# Residue Replacements in a Minibinder Against an Acinetobacter HxlR-Type Protein

The target is an HTH hxlR-type domain-containing protein from Acinetobacter.

Target sequence: MTTLQYEQNCSIMRFVGLFSGKWVLPIVYHLIEAKHPVRFNQLQKALAPIPQKELSKHLKLLEQHQLITKQIYPEVPPRVEYQITELGHTLQSAIQSLGSWMELYEKNMNEK

Starting minibinder sequence: SDDDEDESAATAEMAGGIETLMKALAILFSGEGLSEEEKREAMRMAVKGWRKFEKWLRKKRKS

In silico complex, binder last:
């Protein structure tokens, strides 16, 4: 018996749970590649056909996990923008590594 | 317009792919009681879902 089995399951399952929504990754990637704050309407248009309720829910989740920030500008009417955080930006390399591994896995199984 | 509908359909397909990917990973990492056949199928689903996401990313970067 080892502690390694216990620790392996906890961290990975938290990642899977956090990203289980189908819109989380597209939102994160859009904000990473934008390299600037993005308005709600711009996000919704870029990710159509995402429903407004789904976008709002995912943005709240991402903010709660500190992967993005929300910025409110005191204009009339107020402008709300979202931006990737440093922590959120680190997801790019992790997800690229996972994708590369999955492509290698596919090659090893010999496509039929 | 037709361009907006094509982009929306591609985005919807990608989102479905991510859902498939994450469900497959959840099955694999729960780990309990899976046969070797179930593990293999879950991984095949994960690869399928990943490819839909990667295809969408390549389109976004070239546009």
């Amino acid at each position: 018996m080892t502690t390694l089995q216990y620790e392996q399951n906890c961290s990975i399952m938290r990642f899977v749970g956090l990203f289980s929504g189908k819109w989380v990754l597209p939102i994160v990637y859009h904000l990473i590649e934008a390299k600037h704050p993005v308005r709600f309407n711009q996000l919704q248009k870029a990710l159509a056909p995402i429903p407004q309720k789904e976008l709002s829910k995912h943005l709240k989740l991402l903010e709660q996990h500190q992967l993005i920030t929300k910025q409110i500008y005191p204009e009339v009417p107020p402008r709300v923008e979202y931006q990737i955080t440093e922590l959120g930006h680190t997801l790019q390399s992790a997800i690229q590594s996972l994708g590369s591994w999955m492509e290698l896995y596919e090659k090893n199984m010999n496509e039929k | 317009s037709d361009d907006d509908e094509d982009e929306s359909a591609a985005t919807a397909e990608m989102a479905g792919g991510i859902e498939t990917l994450m469900k497959a990973l959840a099955i694999l990492f729960s780990g309990e009681g899976l046969s070797e056949e179930e593990k293999r199928e879950a991984m095949r689903m994960a690869v399928k879902g990943w490819r839909k996401f990667e295809k969408w990313l390549r389109k976004k970067r070239k546009s």

All structures and binding effects described here are computational predictions rather than laboratory measurements.

1. Judged against the starting design, which is the first parent, V47R confers diminished predicted binding. In the binder's second helix, V47 rests against target M102 and E106. Arginine could in principle pair with that glutamate, but the variant cannot be placed reliably on the target. A long, charged side chain may be a poor substitute for a compact, nonpolar one beside the methionine.

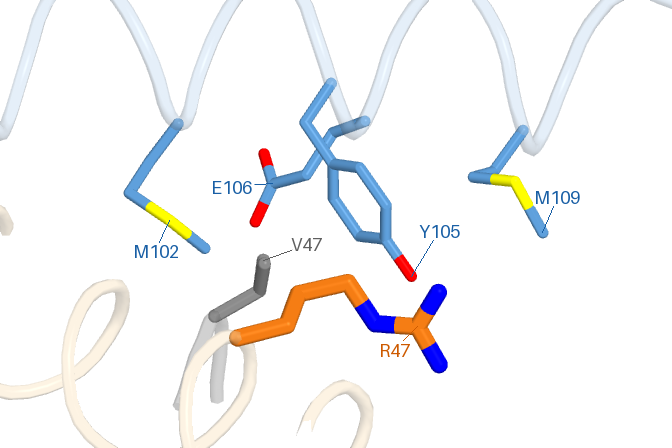
V47R beside target M102, Y105 and E106, with the old side chain in gray, the new one in orange and target residues in blue. Each close-up shows one of several predicted models, with close polar atoms joined by dashes; a bond that most other predictions lack is treated as absent in the text.

2. With E7Y/F29L/W50M, the binder is predicted to hold the target more loosely. In the parent's first helix, E7 grazes target A48 and F29 lies against target V16, while W50 in the second helix covers target I95, G99 and M102. The variant has no dependable binding geometry. Loss of aromatic surface at 29 and 50 is a plausible cause, although the three effects cannot be separated.

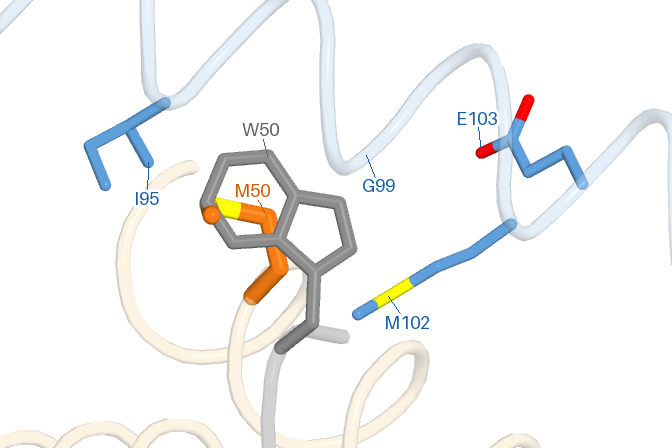
W50M near target I95, G99, M102 and E103.

3. If the binder undergoes I18D, its complex with the target is expected to form less readily. I18, in the first helix, sits against target K22, L25 and P26. Despite the nearby lysine, the aspartate variant finds no convincing placement, probably because burying a carboxylate against leucine and proline costs more than a charge pair could repay.

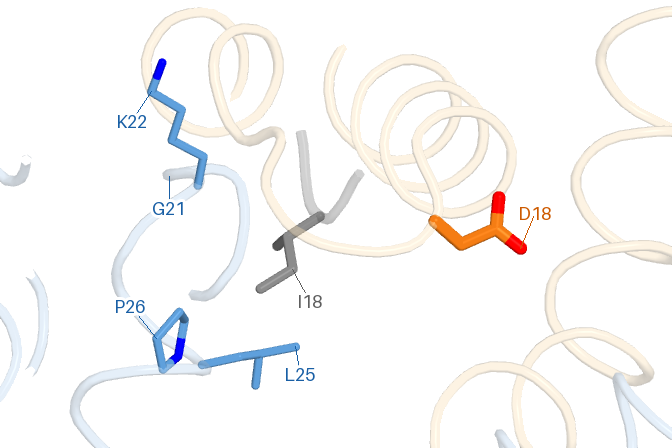
I18D, superimposed on the parent's pose, with target K22, L25 and P26.

4. The T11A/F29Q/M43F variant is predicted to lose affinity. In the parent's first helix, T11 meets target W23, L47, A48 and P49, and F29 meets target V16; M43 in the second helix touches target Y105. The replacements make these side chains smaller, more polar and more rigid, respectively. Any of them could disturb packing, and the modelled complex is too uncertain to say which does.

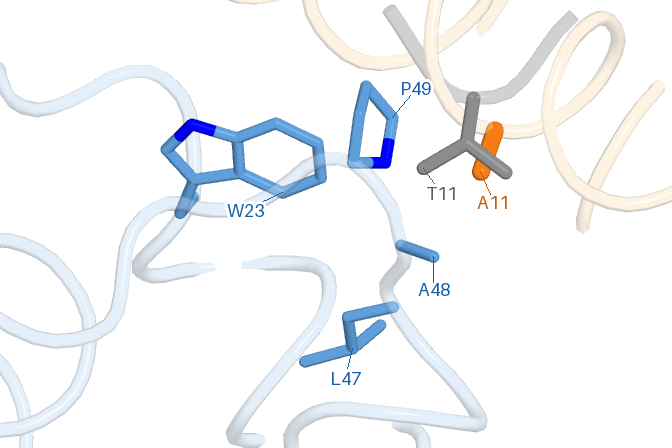
T11A among target W23, L47, A48 and P49.

5. Relative to the parent, R44K confers essentially no change in predicted binding. R44, in the second helix, has no persistent contact with the target, and lysine only brushes target E106. Binder L25 gains contact with target V16, without evident benefit. A swap that conserves charge at the margin of the interface appears tolerated, and the starting design remains the parent.

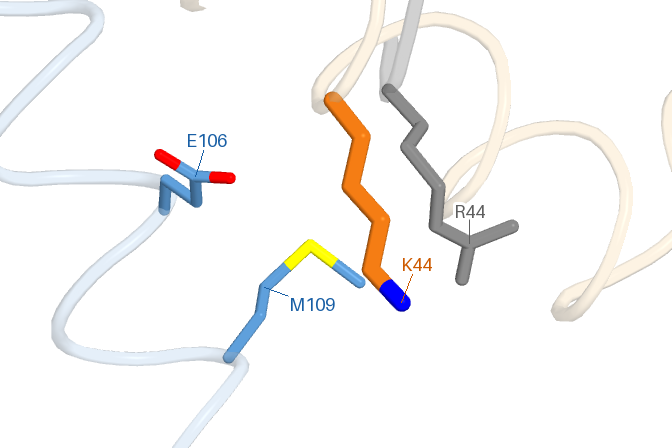
R44K near target E106 and M109.

6. With T11N, the binder is predicted to hold the target more tightly. Asparagine retains threonine's contacts with target W23, L47 and A48, gives up target P49, and adds hydrogen bonds to the backbone of target A46 and A48. Its amide seems well suited to the main-chain groups available where a target helix runs into a loop. These bonds probably explain the gain, which comes even though binder F53 loses contact with target L25. T11N is carried forward in the new parent.

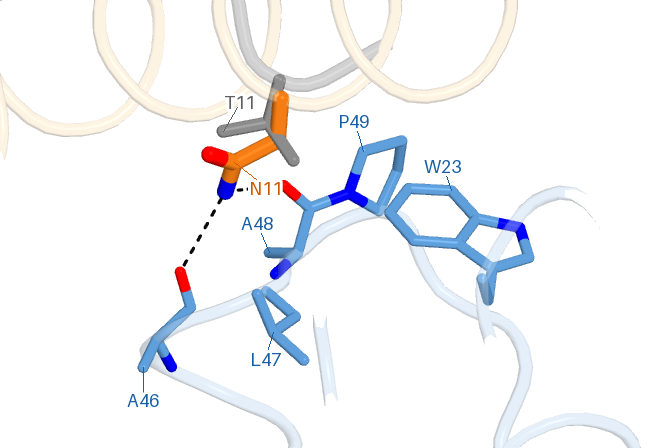
T11N beside target W23, A46, L47, A48 and P49.

7. If this parent undergoes I18K/L25M/E32Q, the complex is expected to form far less readily. Binder L25, in the first helix, only skims target V16 and L98, and E32, in the loop, has no lasting contact. Binder I18 is more closely engaged, and a lysine there would bring positive charge to a largely nonpolar site beside target K22. It is the likeliest cause, though it is not tested alone and no reliable complex emerges.

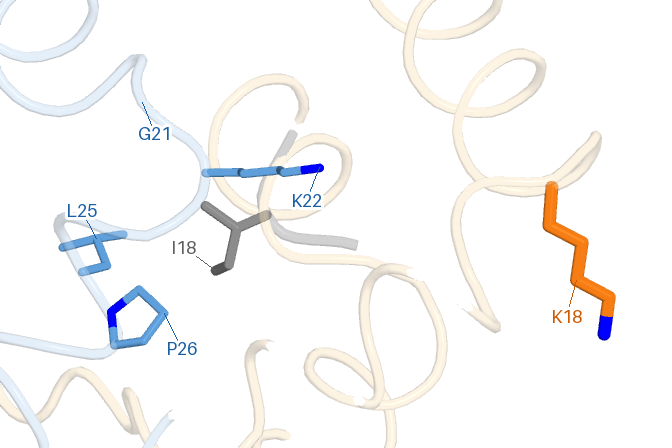
I18K, superimposed on the parent's pose, with target K22, L25 and P26.

8. The M22H variant is predicted to lose affinity. M22, in the first helix, lies against target V16, F19 and S20. Histidine keeps the latter two and forms hydrogen bonds to their backbone, but no longer reaches V16. Elsewhere, binder F53 regains target L25, while binder R51 loses its packing against target E103. New hydrogen bonds apparently do not make up for methionine's flexible, nonpolar fit at this site.

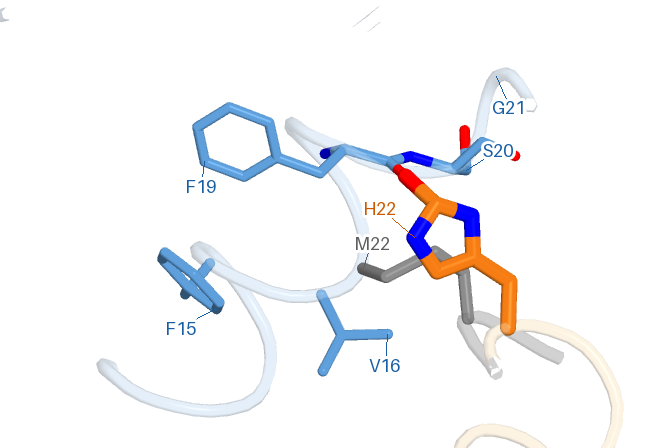
M22H near target V16, F19 and S20.

9. Judged against the parent, V47H confers diminished binding in the prediction. Histidine preserves valine's contacts with target M102 and E106 and adds a hydrogen bond to target E103. Binder R51, however, loses both its packing and its salt bridge with that same glutamate, so the new interaction may displace a more useful one. Together with V47R, this suggests that position 47 is better served by a small, nonpolar residue.

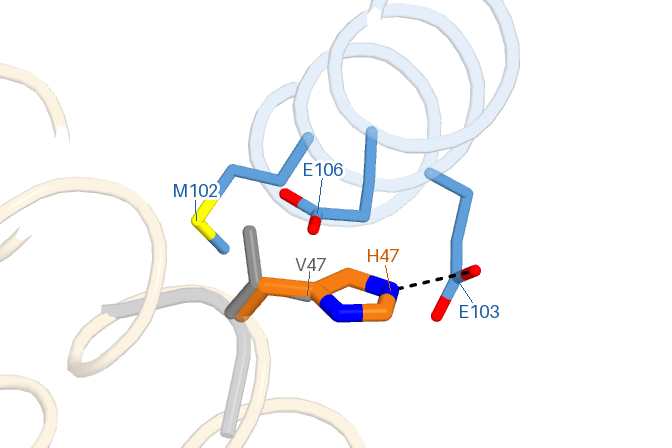
V47H beside target M102, E103 and E106.

10. With F53I, the binder is predicted to hold the target far more loosely. F53, in the second helix, lies against target Y29, and the isoleucine variant has no well-defined position on the target. Since both residues are hydrophobic, the site probably depends on the reach and flat face of the ring, which a shorter, β-branched side chain cannot reproduce.

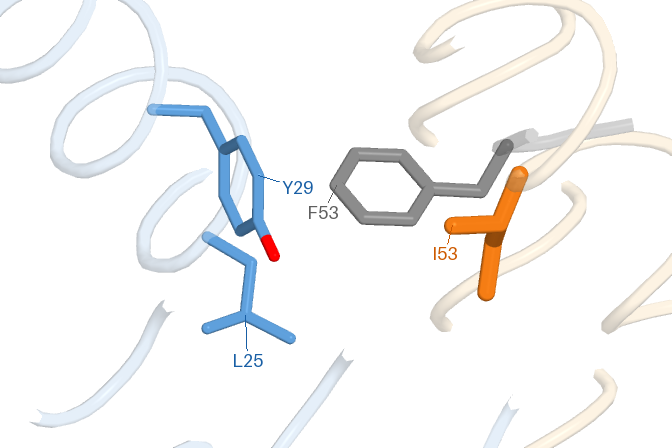
F53I near target L25 and Y29.

11. If the binder undergoes A26L/L28Q/F53L, the complex is expected to form much less readily. In the parent's first helix, A26 makes glancing contact with target V16 and L28 has no regular partner, whereas F53 engages target Y29. The variant yields no trustworthy complex. The result agrees with a need for the ring at 53, but crowding at 26 or added polarity at 28 may also contribute.

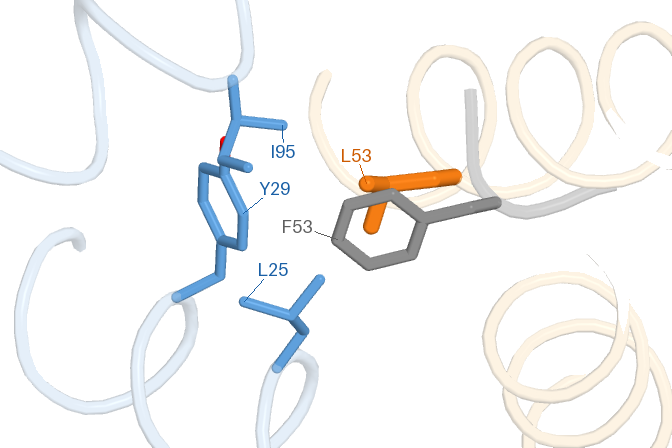
F53L near target L25, Y29 and I95.

12. The I18V/E54M/L57I variant is predicted to gain affinity by a large margin. Binder V18 still meets target K22, L25 and P26, and I57 in the second helix still meets target Y29. Also in that helix, E54 lies close to the like-charged target E103, whereas methionine removes this charge and settles against target Q96. Binder E19, M43 and F53 gain contact with target G21, M102 and L25, respectively, while binder N11 loses packing against target W23 and A48. Relief of repulsion is an attractive explanation, but no variant isolates it. All three replacements are carried forward alongside T11N.

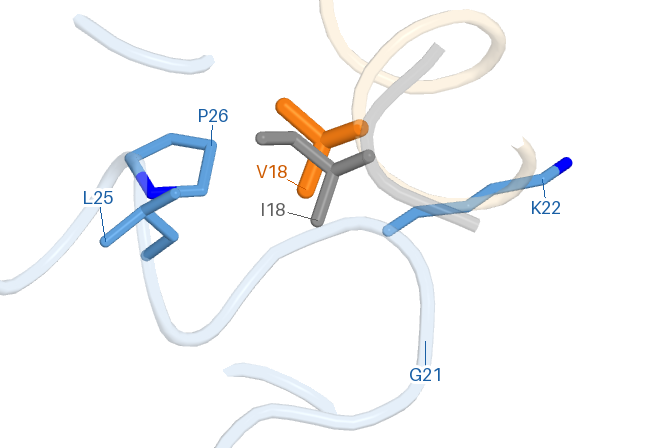
I18V beside target G21, K22, L25 and P26.

13. Compared with this new parent, W50Y confers no appreciable change in predicted binding. Tryptophan spans target I95, Q96, G99, M102 and E103, and tyrosine keeps the portion from G99 onward. Binder M54 also loses target Q96, while binder L25 gains target L98. A smaller aromatic ring may suffice to cover the surface left open by the target's glycine, which has no side chain. The parent retains W50.

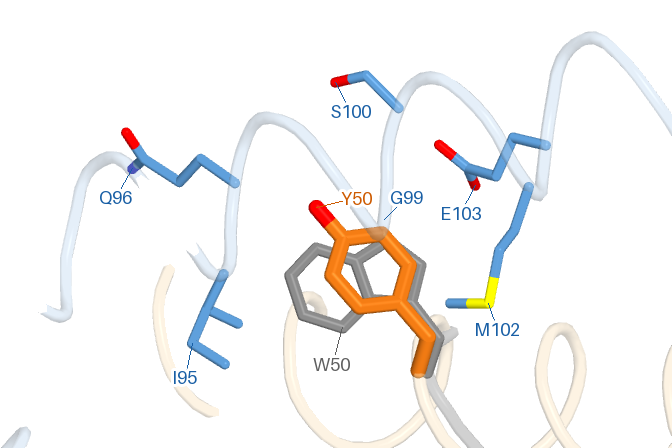
W50Y along target I95, Q96, G99, M102 and E103.

14. With A15Q/W50E/I57L, the binder is predicted to hold the target much more loosely. In the parent, A15 of the first helix fits against target K22 and W23, W50 covers the surface around target G99, and I57 touches target Y29. The variant cannot be positioned with any certainty. Glutamate at 50 removes the ring and may repel target E103, while glutamine at 15 may be too large. Leucine at 57 is less suspect, since earlier parents contain it.

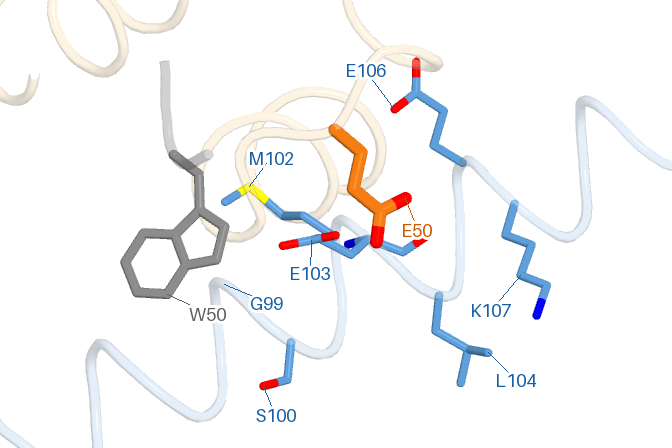
W50E, superimposed on the parent's pose, with target G99, M102, E103 and E106.

15. If the binder undergoes M22I, the complex is expected to form less readily. Isoleucine keeps methionine's contacts with target F19 and S20 but, like histidine in trial 8, loses target V16. Binder N11 recovers target W23, and binder K60 loses a hydrogen bond to target H30. Hydrophobicity alone thus seems insufficient at 22, where methionine's long, unbranched shape may matter.

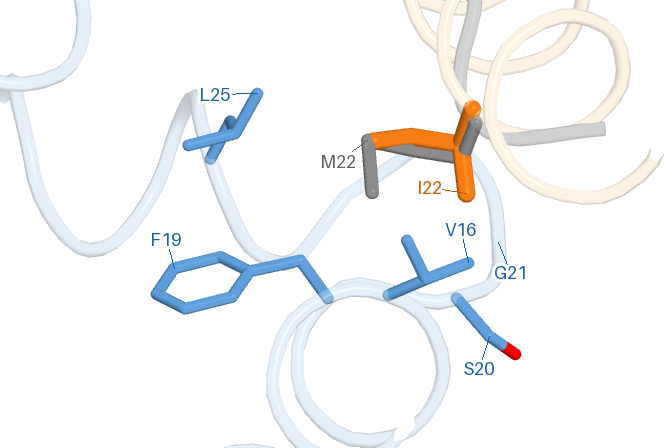
M22I near target V16, F19, S20 and L25.

16. The M22H/L25W/E32N variant is predicted to lose a great deal of affinity. Here binder H22 touches target V16 and S20 and forms a hydrogen bond to the V16 backbone, but leaves target F19. Tryptophan at 25 turns light contacts with target V16, L98 and M102 into fuller packing, and asparagine at 32 gives up a faint contact with target M1. Binder E19 loses target G21, and binder K60 loses its bond to target H30. The bulky tryptophan may compound the cost of replacing M22, although the individual contributions are unresolved.

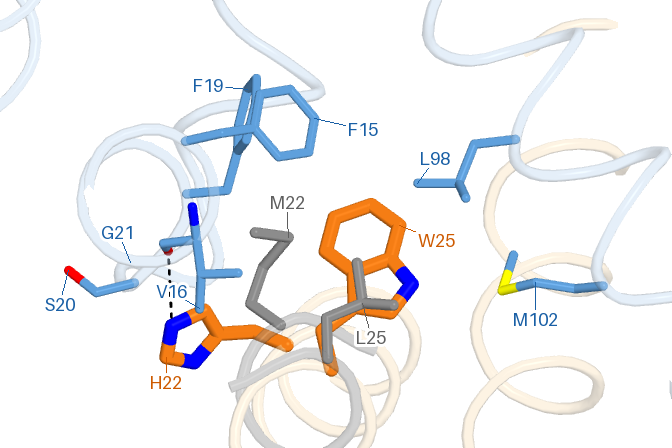
M22H and L25W among target V16, F19, S20, L98 and M102.

17. Judged against the parent, E19W/A26V/R44N confers diminished predicted binding. In the first helix, tryptophan at 19 meets target G21 and K22 as glutamate does, and valine at 26 sits more firmly against target V16. Asparagine at 44 loses a marginal contact with target E106. Binder N11 regains packing against target A48, while binder M54 parts from target Q96. Removing complementary charges near target K22 and E106 could be responsible, but the contacts give no clear explanation.

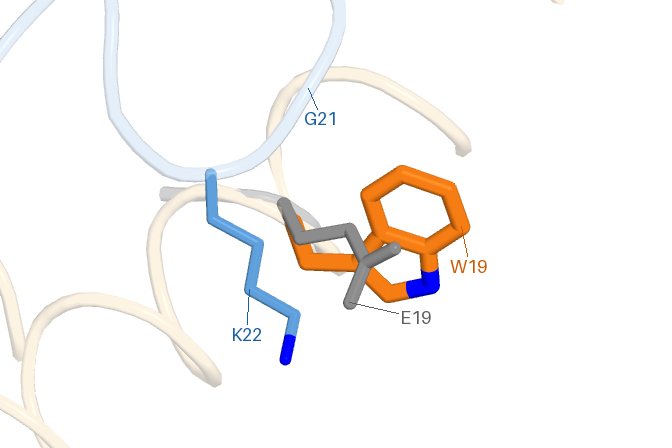
E19W beside target G21 and K22.

18. With M14I, the binder is predicted to hold the target far more loosely. M14, in the first helix, reaches target P26, whereas isoleucine makes no sustained contact. Binder K60 shifts its hydrogen bond from target H30 to the backbone of target A46, and binder N11 regains target W23. As at position 22, a shorter, branched side chain appears unable to fill the space that methionine occupies.

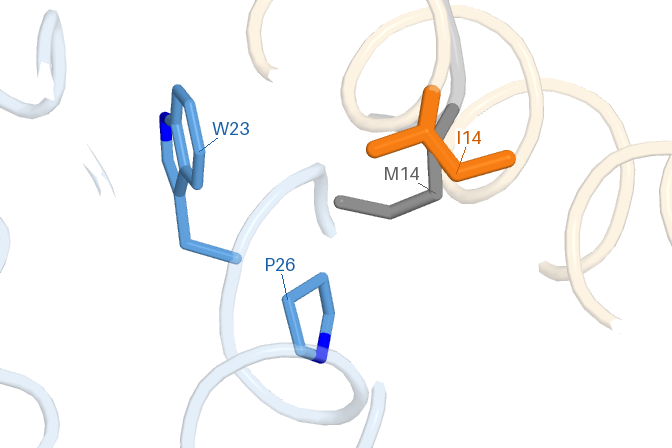
M14I near target W23 and P26.

19. If the binder undergoes V18L, the complex is expected to form far less readily. Leucine touches target K22, L25 and P26, just as valine does. Binder N11 regains packing against target W23 and A48, binder R40 gains target M109, and binder E19 loses target G21. These contacts do not account for so large a loss. One possibility is that the site prefers the β-branched shape shared by valine and isoleucine.

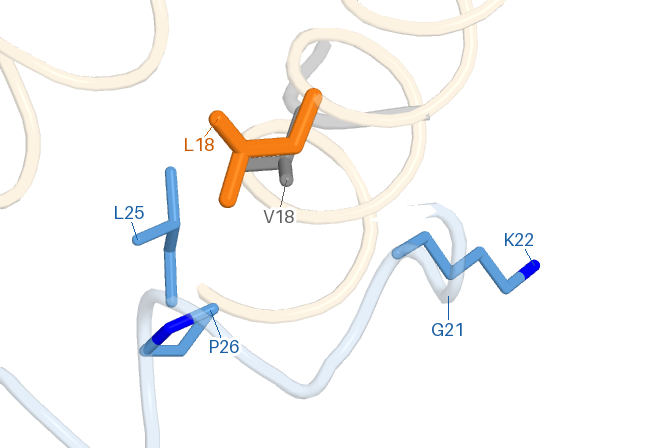
V18L beside target G21, K22, L25 and P26.

The best design overall is that of trial 12, which carries T11N/I18V/E54M/L57I. It is predicted to bind far better than the starting design, and its interface is modelled with confidence.

Final sequence: SDDDEDESAANAEMAGGVETLMKALAILFSGEGLSEEEKREAMRMAVKGWRKFMKWIRKKRKS

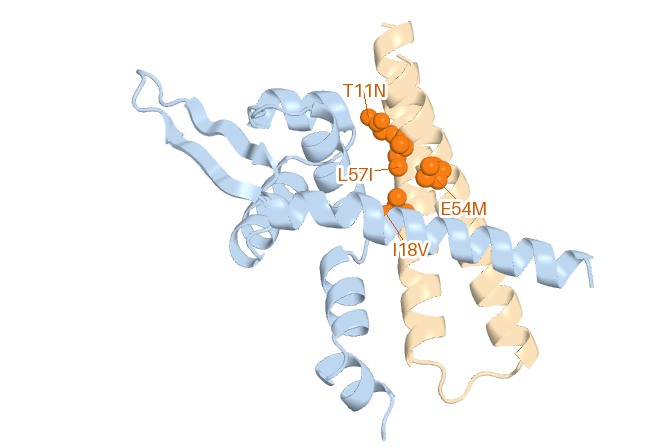
The whole final complex, with the target in pale blue, the binder in pale orange and the side chains that differ from the start as orange spheres.

The predictions favor a binder whose two helices present closely fitted nonpolar side chains, with polar interactions around them. On the first helix, they favor asparagine at 11 for the backbone of target A46 and A48, methionine at 14 for target P26, and methionine at 22 for target V16, F19 and S20. Position 18 suits valine or isoleucine, set against target K22, L25 and P26.

On the second helix, they favor compact valine at 47 beside target M102, tryptophan or tyrosine at 50 over target G99, and phenylalanine at 53 against target Y29. Uncharged methionine at 54 and isoleucine at 57 are supported as a set with valine at 18. Binder R51 and R61 form salt bridges with target E103 and E33, and binder K60 forms a hydrogen bond to target H30, although none of these is tested directly.

The predictions disfavor charge or leucine at 18, isoleucine in place of methionine at 14 or 22, larger polar residues at 47, and loss of the ring at 53. Less directly, they argue against a nonaromatic residue at 50 and against acidic residues near target E103. They also caution against pursuing a hydrogen bond at the expense of existing packing or a salt bridge, as histidine does at 22 and 47.